The target was a cyclophilin-like domain-containing protein from Weissella.

Target sequence: MNVTMHLNLDSFEFELADSQVIDELVSKKKLKVTMLDHYGRLYEGDLAEAFSSDDLTTRDLVPGNLYYDIEDKRLVLPYELLKKMDKHYVHLAAAVDVEAFVAFLKQADQEIKLNCKL

Starting antibody Fv, numbered sequentially along each chain: VH: QVQLQQSGPRLVRPSQTLSLTCAISGDSITAHFAWYSWIRQSPSRGLEWLGRTLVNLEIRNDYAVSVKSRITVNPDTSRNQFTLQLNSVTPEDTALYYCAREVFTYRGGREKIKYYWGQGTLVTVSS VL: QSALTQPASVSGSPGQSITISCTGTSSDVGRRNYVNWYQQHPDKAPKVLLYEVSKRPSGVSSRFSGSKSGNTASLTISGLQAEDQADYHCSSYANKKSIVFGGGTKLTVL

The two are predicted to dock like this:
């Protein structure tokens, strides 16, 4: 299932992963999150609700993908390849045009506003 | 305990390349997610950030605009160290050079950052 | 020409509190929470006192505190001691790829 994610004034197509976290987010119909740069590596944004999940997790963050940080209840958008993170993440979605999306993240400023109709 | 040990020449002639090495002891450069940086200090400029490298599968470097055309920062994972190369030096590059490590850890439900600095290497650029 | 403005010097007597300012722009100090403070004794490397405006690394005394209002970050040293005599620097991200320092402040303990 593909969705359009709006990041500031730009939009990108994403393919949703098969996960329990995604199913819960889809049930809310809208996703609206302010994302902040974290030390020049990734964007992160708080969610109001914690999700307990039996989804498979990873410690590797691959650019062009959206993740859920289960420890800190955050959405995460890496724009660097980050291996062996000290936390665990659930993969949520993949950008259809990885190169264009990663270029957008690398050029964006401190804050991006993510809006998505699920 | 983790330490950063600097080495390199203390005198470099104008137009040559300044090369400095920072070796990490007590931890692996690949064991944690970290930024590895070079900073210099002079009486006229104070502290000046020069650049940094991120050690992962693809090397990412960020450089200060003032030196971007002349600087290279490289990790050397096999020797557990990282290097600074600054090309085409002038007397204005005379400074005390520091290496630094910024390590991101997650402990007790909280992200914590550990900072390490080398002792510094005074480099004089003159003929 | 430092990117962040600090007073060149401040002084205080033992037991007093002092504050050192670090003023940038809305695009660095104002909008970002990545202000660091450093203490540097003569002939020593800088030591990080605070990161992310107000967070203390392990081993840093609670006498050191930090705050931010608008485009100005502040380091406060309470219960001033003779060993606090040093240079103090601030830094901030200027954008997500670069870091800038203040010009430094010499603290004299009278």

All structures and binding effects described here were inferred by computation, not measured.

Trial 1 combined heavy-chain F33Y and F104M. Predicted binding strength was far lower than for the starting design, which remained the running best. Heavy-chain F33 had rested against target R41 and L82, and F104 against target Y39 and R41. The mutations added a hydroxyl to one ring and replaced the other with a flexible chain. The variant could not be placed reliably on the target, and neither mutation could be blamed individually.

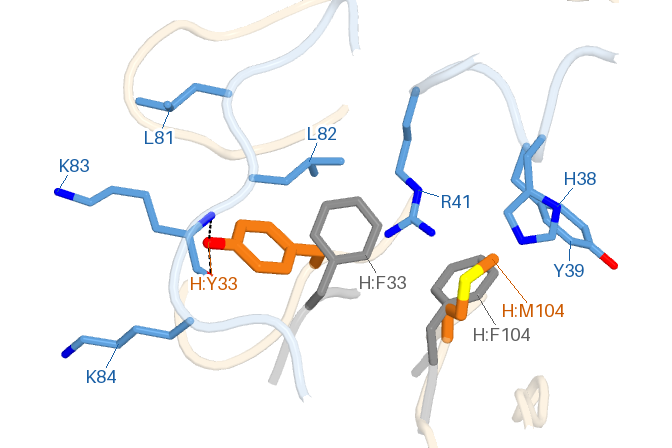
Heavy-chain F33Y and F104M near target Y39, R41 and L82, with old side chains in gray, new ones in orange and target residues in blue. These views use one predicted model apiece and draw its polar contacts as dashes; the text goes by what most predictions agree on, which may be fewer bonds.

In trial 2, light-chain R31F shifted predicted binding strongly in the design's favor and was carried forward. The arginine had formed a salt bridge with target D109, whereas the phenylalanine lay against target L36 and Q110. Neighboring light-chain R32 also left target D109 and Q110 for L36. Covering the leucine with a nonpolar ring was probably worth more than the charge pairs, which must compete with water.

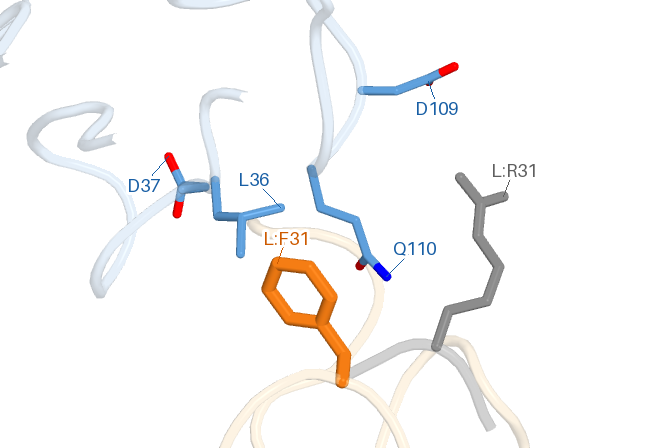
Light-chain R31F beside target L36, D109 and Q110.

Trial 3 paired heavy-chain F104V with light-chain K96V. The variant was expected to bind far more weakly than the running best and was dropped. Heavy-chain F104 had contacted target Y39 and R41, while light-chain K96 had hydrogen-bonded to target Y43 and the backbone of L105, K106 and A108. Valine offered neither a broad ring nor a long-reaching donor. With no dependable model of the new complex and no single mutants, the effects could not be separated.

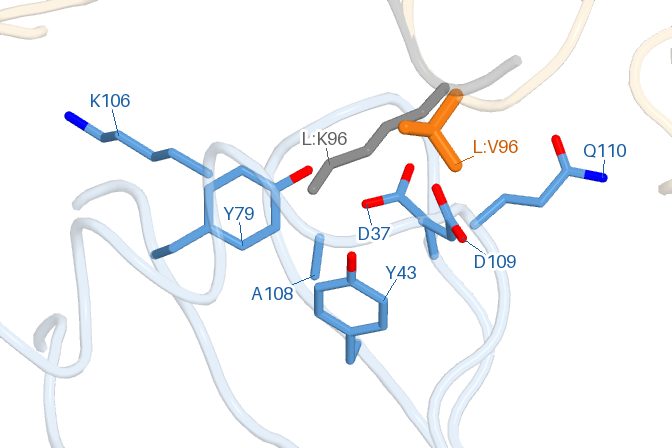
Light-chain K96V, overlaid on the earlier design's pose, near target D37, Y43, K106 and A108.

Trial 4 introduced heavy-chain W35Y. Predicted affinity worsened sharply, and the running best stood. Like the tryptophan, the tyrosine hydrogen-bonded to the backbone of target Y39, and it also leaned against that residue. Elsewhere, heavy-chain F33 and N56 lost interactions with target E80, and heavy-chain L57 left target P63, although heavy-chain R60 gained packing against E80. The smaller ring may have altered how this design sat on the target, but the local contacts did not explain so large a loss.

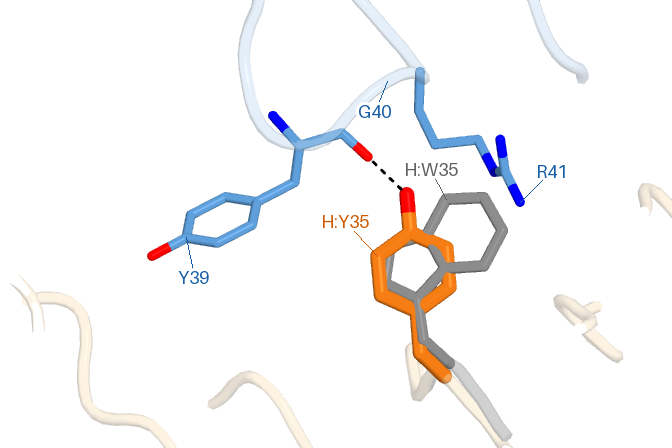
Heavy-chain W35Y near target Y39, G40 and R41, with the old binder overlaid on the new pose.

Under heavy-chain Y36Q, in trial 5, modelled binding improved, and the mutation was kept. Neither side chain touched the target consistently. Heavy-chain R60 gained contact with target K106, while other interactions disappeared, including the hydrogen bond from heavy-chain N56 to target E80. These changes gave no clear reason for the gain, which may have come indirectly through loop shape.

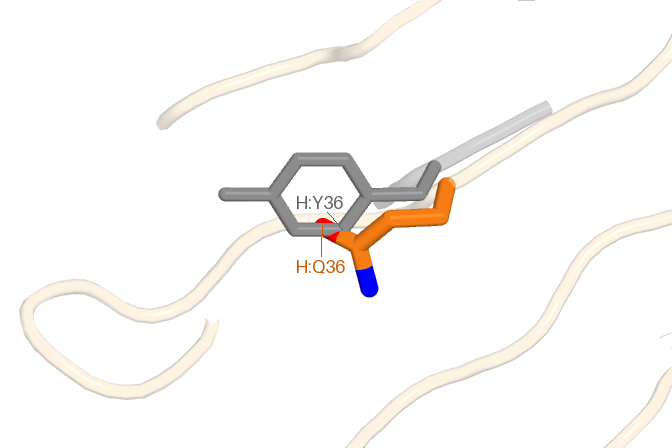
Heavy-chain Y36Q, with no target residue near enough to draw.

Trial 6 tested heavy-chain N56S. Predicted binding strength seemed about level with the running best, so the asparagine stayed. It had rested on target L81 and hydrogen-bonded to its backbone, whereas the shorter serine bonded to target E80. Exchanging these polar interactions apparently cost little.

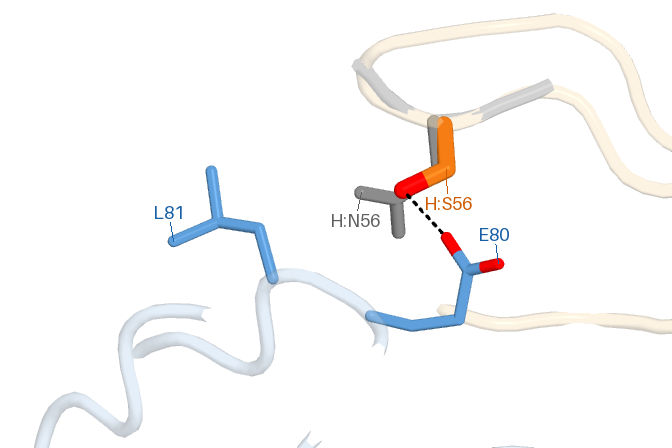
Heavy-chain N56S beside target E80 and L81.

In trial 7, light-chain Y34R left computed binding roughly where it was and was not adopted. The tyrosine had lain against target H38 and Y39, with hydrogen bonds to H38 and the D37 backbone. The arginine instead bonded to target Q110. Its reach to a different partner may have offset the loss of the ring's contacts.

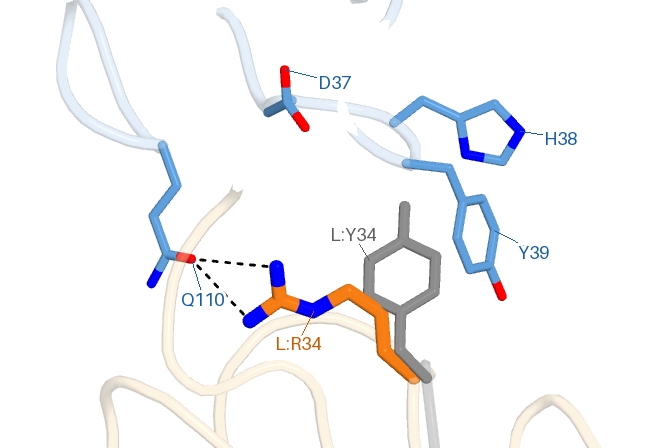
Light-chain Y34R among target D37, H38, Y39 and Q110.

The heavy-chain R110N variant of trial 8 was expected to bind about as tightly as the running best, which was retained. Both side chains only grazed target D86. Although arginine could in principle pair with an aspartate, its charge seemed to contribute little at such a marginal contact.

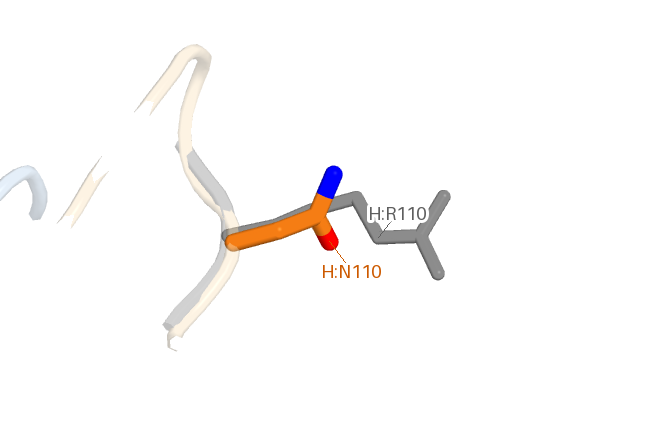
Heavy-chain R110N, with no target residue within drawing distance.

Trial 9 made the light-chain mutation F31V. Predicted affinity worsened, and the phenylalanine stayed. Its ring had fitted against target L36 and Q110, which the valine scarcely reached, and light-chain R32 also lost contact with L36. Since both side chains were nonpolar, the comparison suggested that this position needed size as well as hydrophobicity.

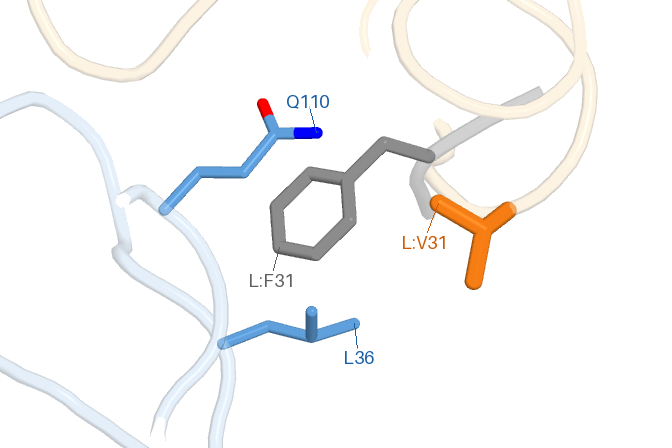
Light-chain F31V near target L36 and Q110, with the old binder overlaid on the new pose.

With heavy-chain R60Q, in trial 10, modelled binding was severely impaired, and the mutation was discarded. The arginine had formed a salt bridge with target E80, hydrogen-bonded to the backbone of target G40 and touched target K106. No trustworthy placement emerged for the variant. Glutamine, shorter and neutral, could not supply the charge pair and probably could not span the same partners.

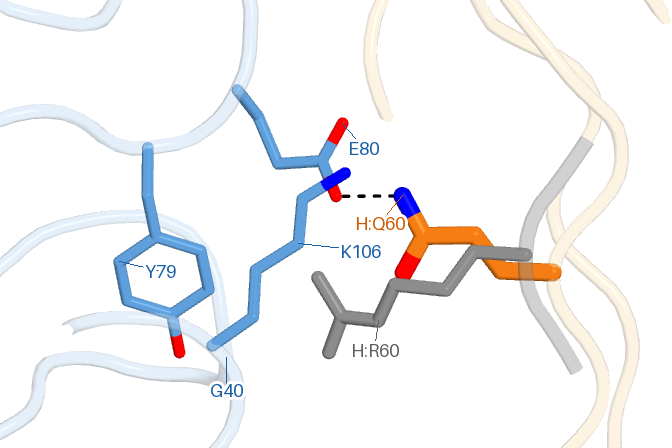
Heavy-chain R60Q near target G40, E80 and K106.

Trial 11 combined heavy-chain W35Y and K112I. Predicted binding strength was higher than for the running best, and both mutations were carried forward. The tryptophan had hydrogen-bonded to the backbone of target Y39, and the tyrosine now reached the backbone of G40 as well. Neither residue at heavy-chain position 112 made lasting contact with the target.

The added bond might have helped, but W35Y alone had fared far worse in trial 4, before heavy-chain Y36Q was present. The difference could have come from K112I, from the neighboring glutamine, or from both. No variant separated these possibilities, so tyrosine could not be called better in itself.

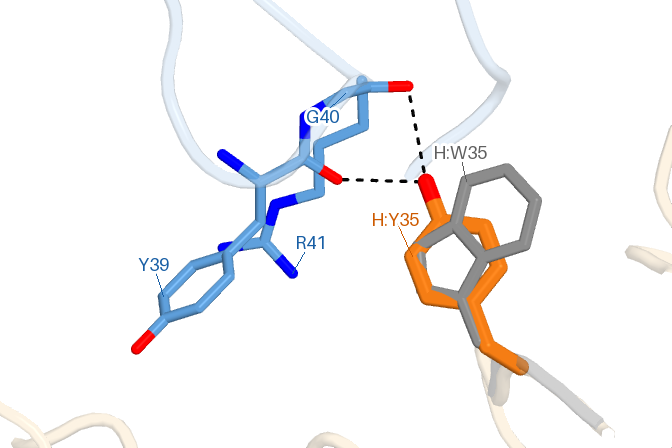
Heavy-chain W35Y beside target Y39, G40 and R41.

In trial 12, light-chain F31R shifted predicted binding very unfavorably and was rejected. The ring's contacts with target L36 and Q110 gave way to a salt bridge with target E111. Light-chain R32 also lost its contact with target L36 and the salt bridge it had by then formed with target E44. As in trial 2, a charge pair seemed a poor substitute for the ring, which may also have helped position its neighbor.

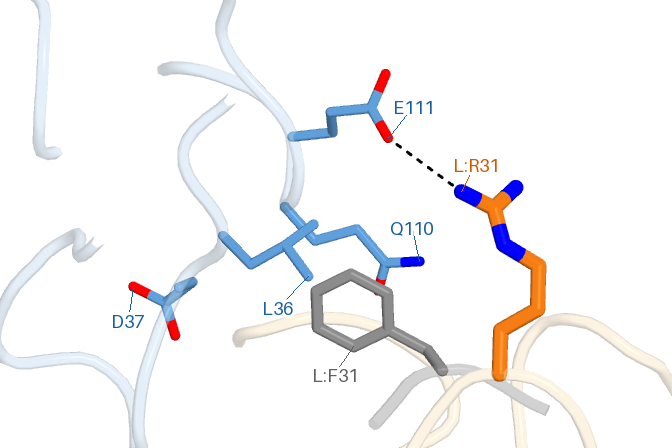
Light-chain F31R near target L36, Q110 and E111.

The heavy-chain F33W variant of trial 13 was expected to bind more weakly than the running best and was set aside. Phenylalanine had touched target R41, E80 and L82. Tryptophan kept E80 and L82 but exchanged R41 for L81. The bulkier ring plausibly fitted less well beside the arginine, whose flat, charged end was a natural partner for an aromatic face.

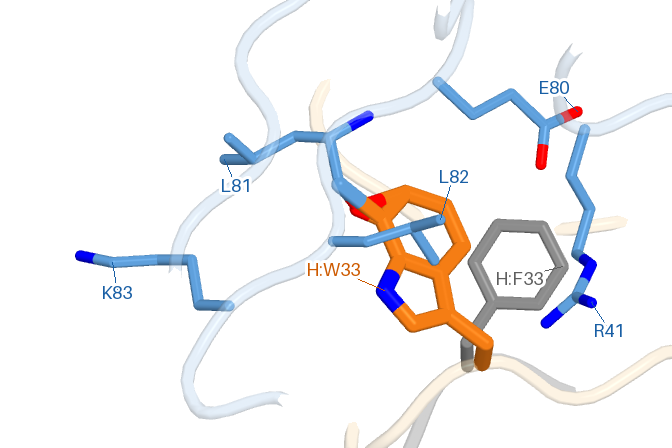
Heavy-chain F33W among target R41, E80, L81 and L82.

Trial 14 introduced light-chain N95H. Predicted affinity was essentially maintained, and the running best did not change. The asparagine had hydrogen-bonded through its backbone to target Q110, whereas the histidine rested against that residue. Light-chain K96 lost its interactions with target D37 and Y43, while heavy-chain Y106 gained interactions with target K84. Gains and losses appeared to cancel.

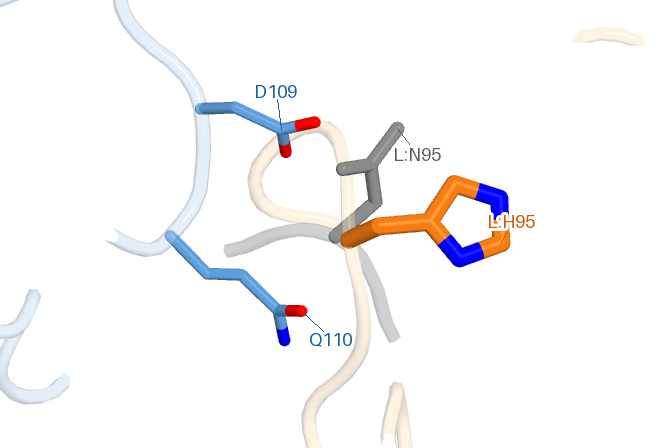
Light-chain N95H beside target D109 and Q110.

Under light-chain R32I, in trial 15, computed binding was impaired, so the arginine stayed. It had lain along target L36 and E44, formed a salt bridge with E44 and hydrogen-bonded to the D37 backbone. Isoleucine touched only target Q110, and the backbone bonds from light-chain S27 and N95 to Q110 disappeared. The arginine's interactions apparently outweighed any repulsion from nearby target R74, so the preference for a nonpolar residue at light-chain position 31 did not seem to extend next door.

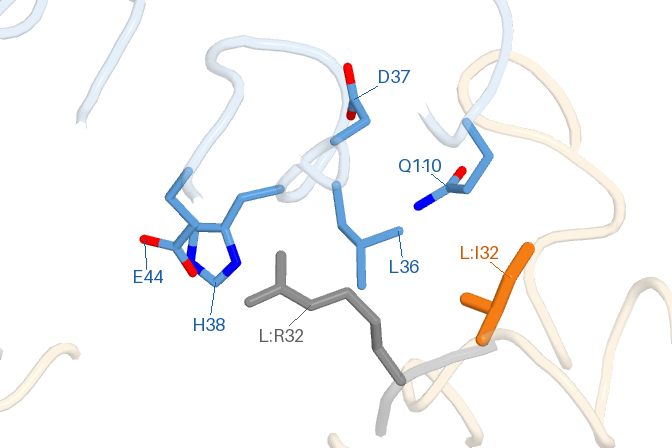
Light-chain R32I near target L36, D37, E44 and Q110.

Trial 16 tested heavy-chain Y106L. Predicted binding strength seemed level with the running best, and the mutation was not kept. The tyrosine had hydrogen-bonded to target R41 and contacted M85 and D86, while the leucine retained only D86. Heavy-chain E111 took over from heavy-chain G109 in making a backbone hydrogen bond to target D86, suggesting that the loop could adjust to losing the ring.

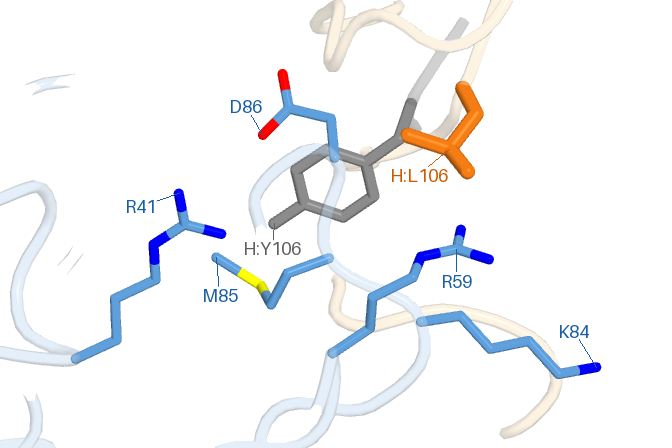
Heavy-chain Y106L near target R41, M85 and D86.

The best design overall came from trial 11. It carried light-chain R31F and heavy-chain W35Y, Y36Q and K112I, and was predicted to bind far better than the starting design.

Final sequence: VH: QVQLQQSGPRLVRPSQTLSLTCAISGDSITAHFAYQSWIRQSPSRGLEWLGRTLVNLEIRNDYAVSVKSRITVNPDTSRNQFTLQLNSVTPEDTALYYCAREVFTYRGGREIIKYYWGQGTLVTVSS VL: QSALTQPASVSGSPGQSITISCTGTSSDVGFRNYVNWYQQHPDKAPKVLLYEVSKRPSGVSSRFSGSKSGNTASLTISGLQAEDQADYHCSSYANKKSIVFGGGTKLTVL

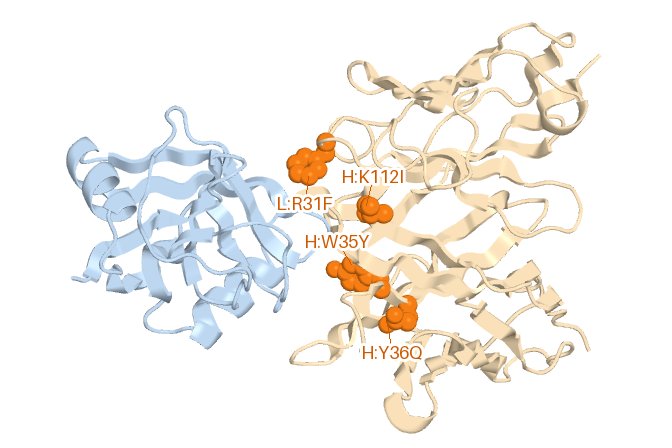
The whole final complex, with the target in pale blue, the binder in pale orange and side chains that differ from the start as orange spheres.

On the light chain, the predictions favored a large nonpolar ring at position 31, against target L36 and Q110, beside an arginine at position 32 that reached target E44 and the D37 backbone. On the heavy chain, they favored arginine at position 60, linking target E80 and the G40 backbone, and phenylalanine at position 33, against target R41, E80 and L82. Heavy-chain F104, against target Y39 and R41, and light-chain K96, bonded to the target backbone around K106, also looked worth preserving, although each was changed only in a double mutant. Glutamine was preferred at heavy-chain position 36, and tyrosine at 35, bonded to the target Y39 and G40 backbone, was favored only together with Q36 and I112.

The predictions tolerated the substitutions tried at heavy-chain 56, 106 and 110 and light-chain 34 and 95. They argued against a small or positively charged residue at light-chain 31, a nonpolar replacement at light-chain 32, a bulkier ring at heavy-chain 33, and a shorter, neutral side chain at heavy-chain 60.